Designing a Minibinder for an Anti-Sigma B Factor Antagonist

The target is an anti-sigma B factor antagonist from Micromonospora, or possibly one domain of it.

Target sequence: MSLALTSDGSAKLVTVSGEIDMSNAHLLTELVECVCHPPVPVVAVDLSAVRIFSAHGVSALLQAQHFAARAGATFLLRDPAPCVTYLLATAGALTNFPLSRAQAVRSARDRRPLTW

Its site is mostly helical. One stretch runs from A55, H56 and S59 through L62 and Q63 to H66, F67 and R70. Another supplies Y86, L87, T90 and A91, and M22 lies in a nearby loop.

The binder is a minibinder of 64 residues that meets this site with two helices.

Starting sequence: MSREEIEELLRQMFQVARNLRRALEEAIRRGGSREEIEFLATLYAEHLQDIRFVAQRYVRRLRQ

Computed backbone of the complex, before any changes:
Amino acid sequence: MSLALTSDGSAKLVTVSGEIDMSNAHLLTELVECVCHPPVPVVAVDLSAVRIFSAHGVSALLQAQHFAARAGATFLLRDPAPCVTYLLATAGALTNFPLSRAQAVRSARDRRPLTW
Amino acid sequence: MSREEIEELLRQMFQVARNLRRALEEAIRRGGSREEIEFLATLYAEHLQDIRFVAQRYVRRLRQ
């Protein structure tokens, strides 16, 4: 896994590439926590170059979002790779993360199964 | 993280755990492929491991 940090005006962009697993997922969370001090209005995480995504990645994104929210920053995902999108949808977490092109239509996939 | 932050994070992680458990149970009930069932079981197990890590990391703050 590689992490890169860039600034675009007042926004911070974290670019993730490679494989996110148990051994490295915390590094993503820690970087996001770090870039929120001093406060910034936007933290975006680019996941377009992720080749392997696991439930550890979901956990890391949830934690990072909490740190950003506490700092008053808007937390965004940018261009998640298909493996990321699939896993987030499977976990029922896709709508938890604002996307540049996310639409309210995707919320229907968060609905619970019919009662039985 | 404060105690309140840890509790809210764990609440969200428990919701994800319920979603993954339901997905796995549904796949078993409908006779899904071996690959699908193994994938969902792996996701569920990985997520529970992370719940454990979060709880353990902050257990001292939860004991008050």
């Amino acid at each position: 896994m590689s992490l890169a940090l860039t600034s675009d005006g007042s926004a911070k962009l974290v670019t993730v590439s490679g494989e996110i697993d148990m051994s490295n997922a915390h590094l993503l969370t820690e970087l996001v926590e770090c870039v929120c001090h001093p406060p910034v209005p936007v933290v975006a995480v680019d996941l377009s170059a992720v080749r392997i995504f696991s439930a550890h990645g979901v956990s890391a994104l949830l934690q990072a979002q909490h740190f950003a929210a506490r700092a008053g920053a808007t937390f965004l995902l940018r261009d998640p790779a298909p493996c990321v999108t699939y896993l987030l949808a499977t976990a029922g977490a896709l709508t938890n993360f604002p996307l540049s092109r996310a639409q309210a239509v995707r919320s229907a996939r968060d609905r619970r199964p019919l009662t039985w | 993280m404060s105690r309140e932050e840890i509790e809210e994070l764990l609440r969200q992680m428990f919701q994800v755990a319920r979603n993954l458990r339901r997905a796995l149970e549904e796949a078993i009930r409908r006779g899904g492929s071996r690959e699908e069932i193994e994938f969902l079981a792996t996701l569920y197990a990985e997520h529970l491991q992370d719940i454990r890590f979060v709880a353990q990391r902050y257990v001292r703050r939860l004991r008050q």

From the binder's first helix, E5 forms a salt bridge with target R70, L9 rests on L62, Q63 and H66, and Q12 hydrogen-bonds to H66. Binder V16, N19 and L20 gather around target A91. From the second helix, F39 and L43 lie against target Y86 and L87, while E46, H47 and D50 make hydrogen bonds along the stretch from A55 to S59.

However plausible they seem, all structures and binding effects here are computed, not measured. Each trial makes replacements in the working design, the best binder so far, and is compared with it.

Trial 1 tests E4D, E46Y and D50T. Predicted verdict: a large loss. The variant has no reliable placement on the target. Binder E4 has no steady contact to lose, but E46 hydrogen-bonds to the backbone of target A55, and D50 to target H56 and S59. Removing both carboxylates plausibly undoes this polar anchor, and the starting design stays.

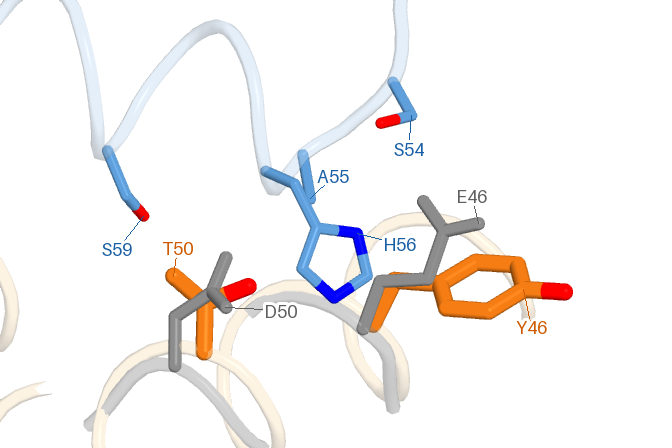
D50T and E46Y near target S54, A55, H56 and S59, with old side chains gray, new ones orange and target residues blue. Each close-up shows one of several predicted models, with close polar atoms joined by dashes; the text follows the consensus of the predictions, so the two can differ.

In trial 2, predicted binding after Q12E, E36R and L43I improves. Binder E12 keeps the hydrogen bond to target H66 and now also packs against it; a carboxylate is a good acceptor for a histidine NH. R36 reaches target Y86 with a hydrogen bond where E36 had no steady partner, and I43 covers target L87 as leucine did. The credit cannot be divided, and all three enter the working design.

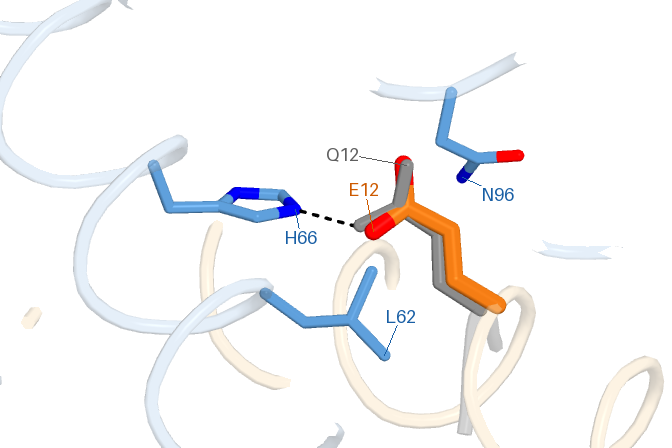
Q12E beside target L62, H66 and N96.

In trial 3, binding under L40F is predicted to improve. Leucine at this second-helix position only grazes target T90, whereas phenylalanine lies against it, and binder V16 settles against target A91. The larger ring probably closes a gap at the edge of the interface. F40 is carried forward.

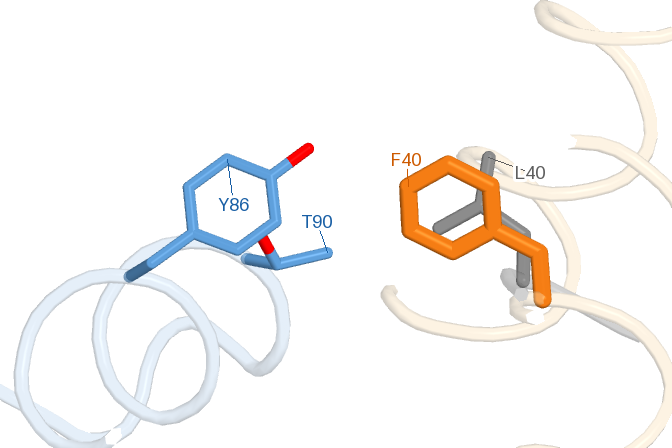
L40F with target Y86 and T90.

Trial 4 scores E5K, I43G and Q49N. Predicted verdict: a large loss. Binder K5 still touches target R70, but two positive charges replace a salt bridge. G43 gives up the packing on target L87, and glycine tends to destabilize a helix. N49 loses glutamine's faint contact with target M22 and H56. Some contacts form elsewhere, but binder L20 leaves target T90 and binder R57 loses its hydrogen bond to Q63. Either the charge reversal or the glycine could be costly, and nothing is kept.

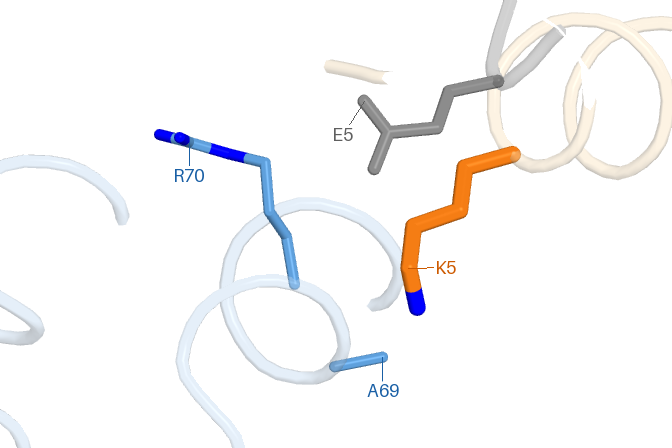
E5K next to target A69 and R70.

In trial 5, modelled binding after E12T, M13L and D50E deteriorates. Binder T12 packs on target L62 but lacks the hydrogen bond to H66. Position 13 remains marginal, and E50 preserves aspartate's contacts with target H56 and S59. The missing bond at position 12 is the most visible suspect, although the longer acid at 50 may also fit less well. The working design is unchanged.

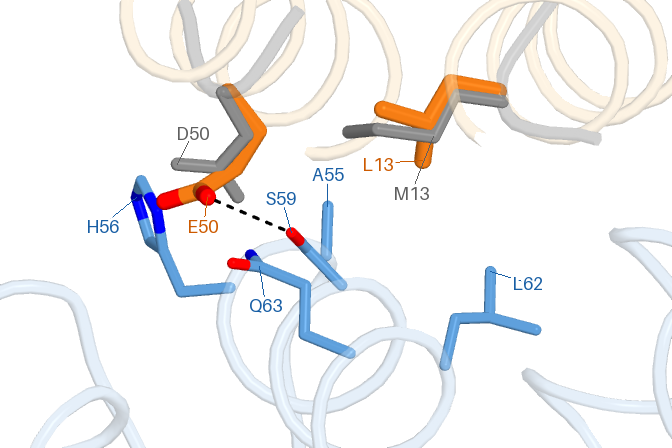
D50E and M13L among target A55, H56, S59, L62 and Q63.

In trial 6, binding under V16A is predicted to be impaired. Valine in the binder's first helix packs on target A91, which alanine scarcely reaches. Binder F40 also loses its hold on target T90, and new contacts from binder E5 and I43 do not compensate. Since A91 offers only a methyl group, the binder apparently has to supply enough bulk to meet it. V16 stays.

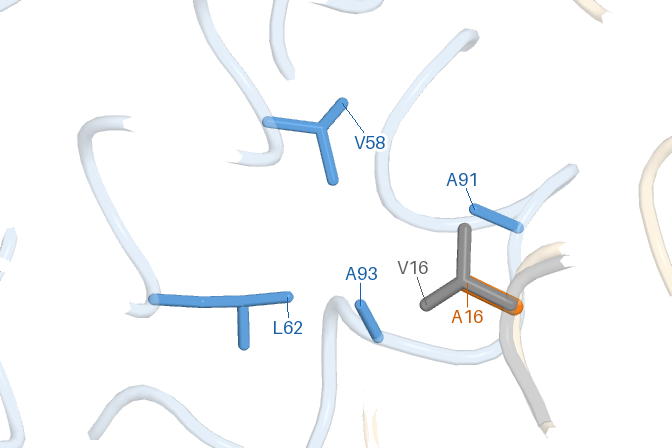
V16A facing target V58, L62, A91 and A93.

Trial 7 tries F39I, E46N and H47L. Predicted verdict: a loss. Binder I39 has no steady contact where phenylalanine lay against target Y86. The shorter N46 still touches target H56 but loses the hydrogen bond to the A55 backbone. Position 47 only brushes the target before and after. Lost reach at 39, at 46 or at both is the likely cause, and the replacements are dropped.

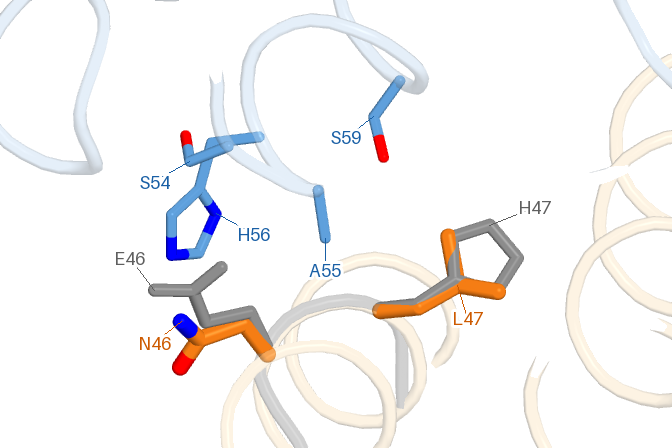
E46N and H47L alongside target S54, A55, H56 and S59.

In trial 8, predicted binding after E12I, N19Y and Q49H deteriorates sharply. No dependable pose emerges, so only the old contacts can guide us. An isoleucine side chain at binder position 12 cannot hydrogen-bond to target H66, and tyrosine is much larger than N19, whose amide bonds to the backbone of target A91. Position 49 has little contact to give up. None of the three is adopted.

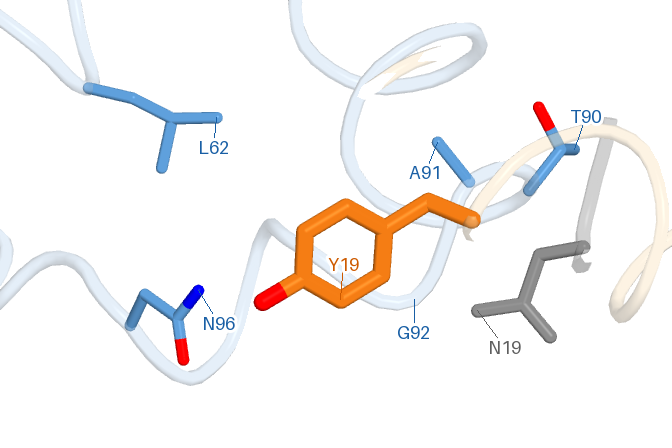
N19Y near target L62, T90, A91, G92 and N96.

In trial 9, binding under I43A is predicted to be preserved. Alanine makes only glancing contact with target A55 and L87, and binder L20 slips off T90. However, binder F39 takes up packing on L87, and binder H47 gains a hydrogen bond to target S59. Neighbors seem able to cover for a small residue here, so lost bulk at 43 is unlikely to explain trial 4 by itself. With no gain, the working design retains I43.

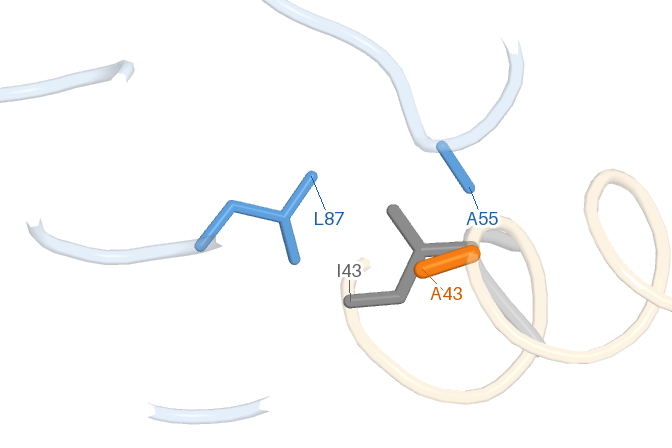
I43A opposite target A55 and L87.

Trial 10 scores H47N, F53T and V59I. Predicted verdict: a gain. Binder N47 skims target A55 and S59 just as histidine did, T53 gives up phenylalanine's packing on target M22, and binder position 59 has no steady contact either way. Elsewhere, binder E12 gains packing on target L62. These contacts do not really explain the result, but all three replacements join the working design.

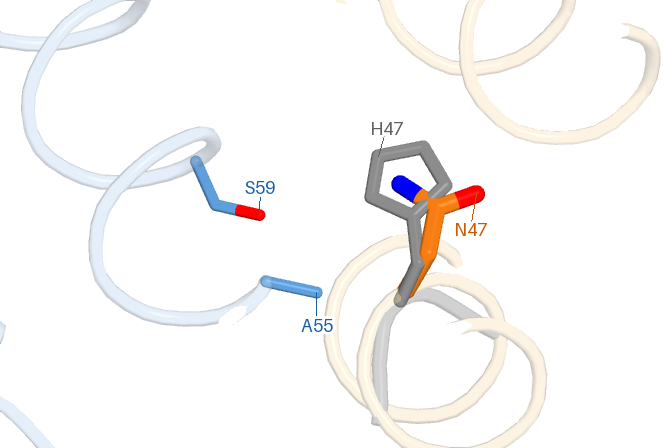
H47N by target A55 and S59.

In trial 11, computed binding after L9Y, V16M and N19V deteriorates severely. The variant finds no convincing position on the target. Binder L9 fits against target L62, Q63 and H66, and V16 against A91, so larger side chains may crowd both spots. Valine at 19 also removes the amide that bonds to the A91 backbone. The working design stands.

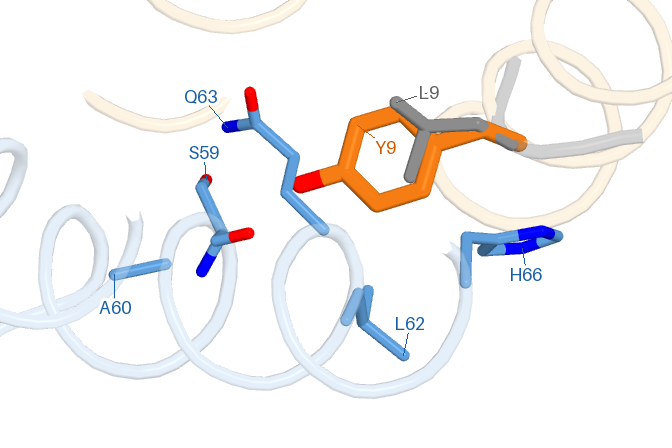
L9Y laid onto the earlier design's pose, with target S59, A60, L62, Q63 and H66.

In trial 12, binding under L9Y, V16W and D50L is predicted to be greatly impaired. Again no trustworthy pose results. Large aromatic rings replace compact side chains at two packing positions of the first helix, and leucine cannot make D50's hydrogen bonds to target H56 and S59. Any of these might be enough, and none is retained.

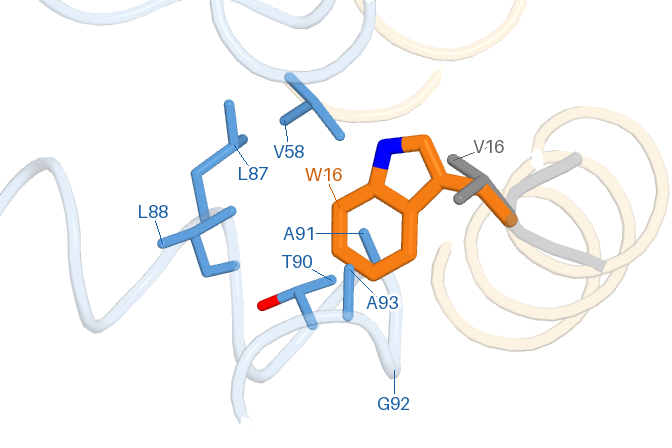
V16W laid onto the earlier design's pose, amid target V58, L87, L88, T90, A91, G92 and A93.

Trial 13 tests E12M. Predicted verdict: a loss. Methionine keeps the packing on target L62 but not the hydrogen bond to H66. Binder E8 and L9 also lose contact with H66, although binder E5 gains it. This single replacement suggests that packing at 12 cannot substitute for the polar bond, in line with the threonine and isoleucine variants. E12 remains.

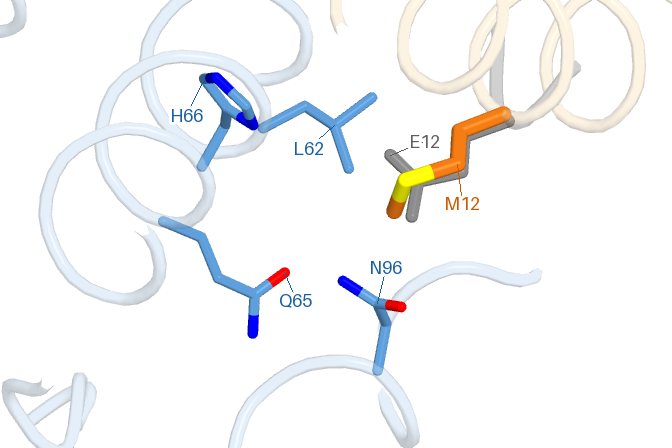
E12M with target L62, Q65, H66 and N96.

In trial 14, predicted binding after D50W deteriorates drastically. This change alone leaves the binder without a reliable pose. Aspartate sits close against target H56 and S59 and hydrogen-bonds to both, while tryptophan is uncharged and probably far too large for the space. D50 is kept.

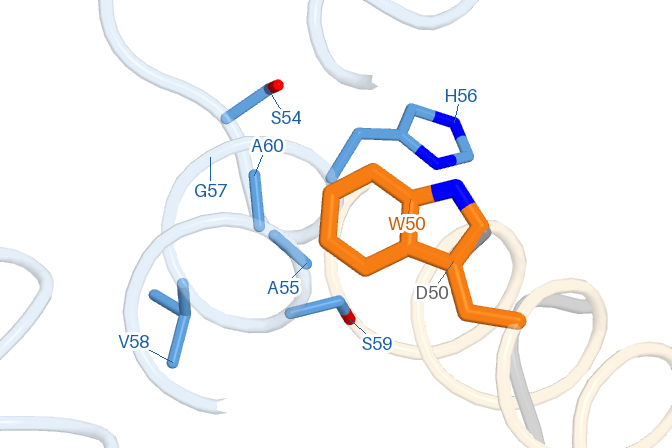
D50W laid onto the earlier design's pose, against target residues S54 through A60.

In trial 15, binding under L9F, L20I and Q49N is predicted to be strongly impaired. Binder F9 holds target L62 and Q63 but loses H66, and I20 holds target A91 but loses T90. Position 49 stays peripheral. Binder M1 also leaves target H66, and binder E12 leaves L62. Hydrophobic character is conserved at 9 and 20, so side-chain shape may be what matters. The variant is set aside.

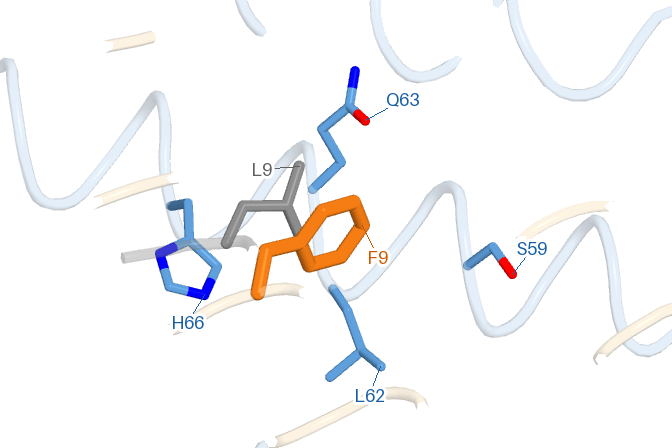
L9F among target S59, L62, Q63 and H66.

Trial 16 scores M1Y, E5Q and D50Q. Predicted verdict: a large loss. The complex cannot be modelled with confidence. Binder M1 normally rests on target H66 and F67, E5 pairs with R70, and D50 bonds to H56 and S59. Glutamine can still form hydrogen bonds, but it removes the charge at both 5 and 50, which may contribute. The working design is left as it is.

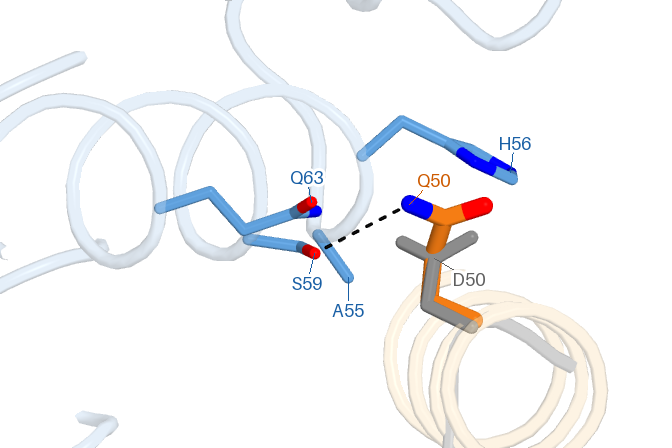
D50Q near target A55, H56, S59 and Q63.

The best design overall comes from trial 10 and carries Q12E, E36R, L40F, L43I, H47N, F53T and V59I. It is predicted to bind far better than the starting design, and its modelled interface is confident.

Final sequence: MSREEIEELLREMFQVARNLRRALEEAIRRGGSRERIEFFATIYAENLQDIRTVAQRYIRRLRQ

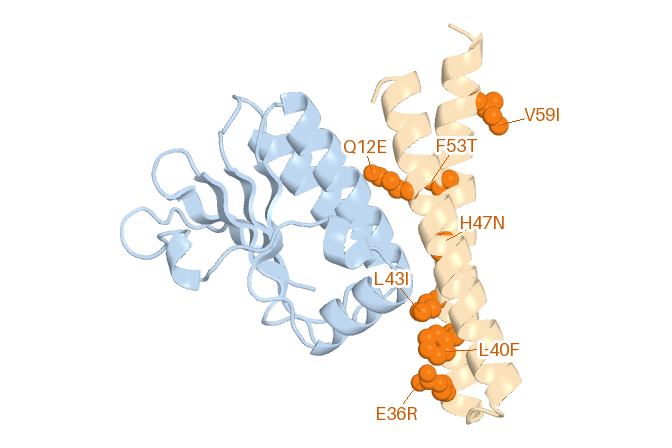
The whole final complex, with the target pale blue, the binder pale orange and side chains that differ from the start as orange spheres.

For this target, the predictions favor polar anchors combined with closely fitted packing. The best-supported anchors are binder D50, a short acid against target H56 and S59, and binder E12, hydrogen-bonded to target H66. Every variant that replaces either fares worse. Evidence from combined replacements also favors keeping binder E5 paired with target R70, and binder E46 and N19 bonded to the target backbone at A55 and A91.

For packing, the predictions favor binder V16 against target A91 and binder F40 against T90, each supported by a single replacement. Less directly, they favor binder L9 on target L62, Q63 and H66, binder L20 on T90 and A91, and binder F39 on Y86. Binder position 43 tolerates alanine, and a design can improve while giving up its packing on target M22. The changes to avoid are bulk or loss of charge at binder position 50, loss of the hydrogen bond at 12 and shrinking 16 to alanine, and probably also larger side chains at 9, 16 or 19, a positive charge at 5 and glycine at 43.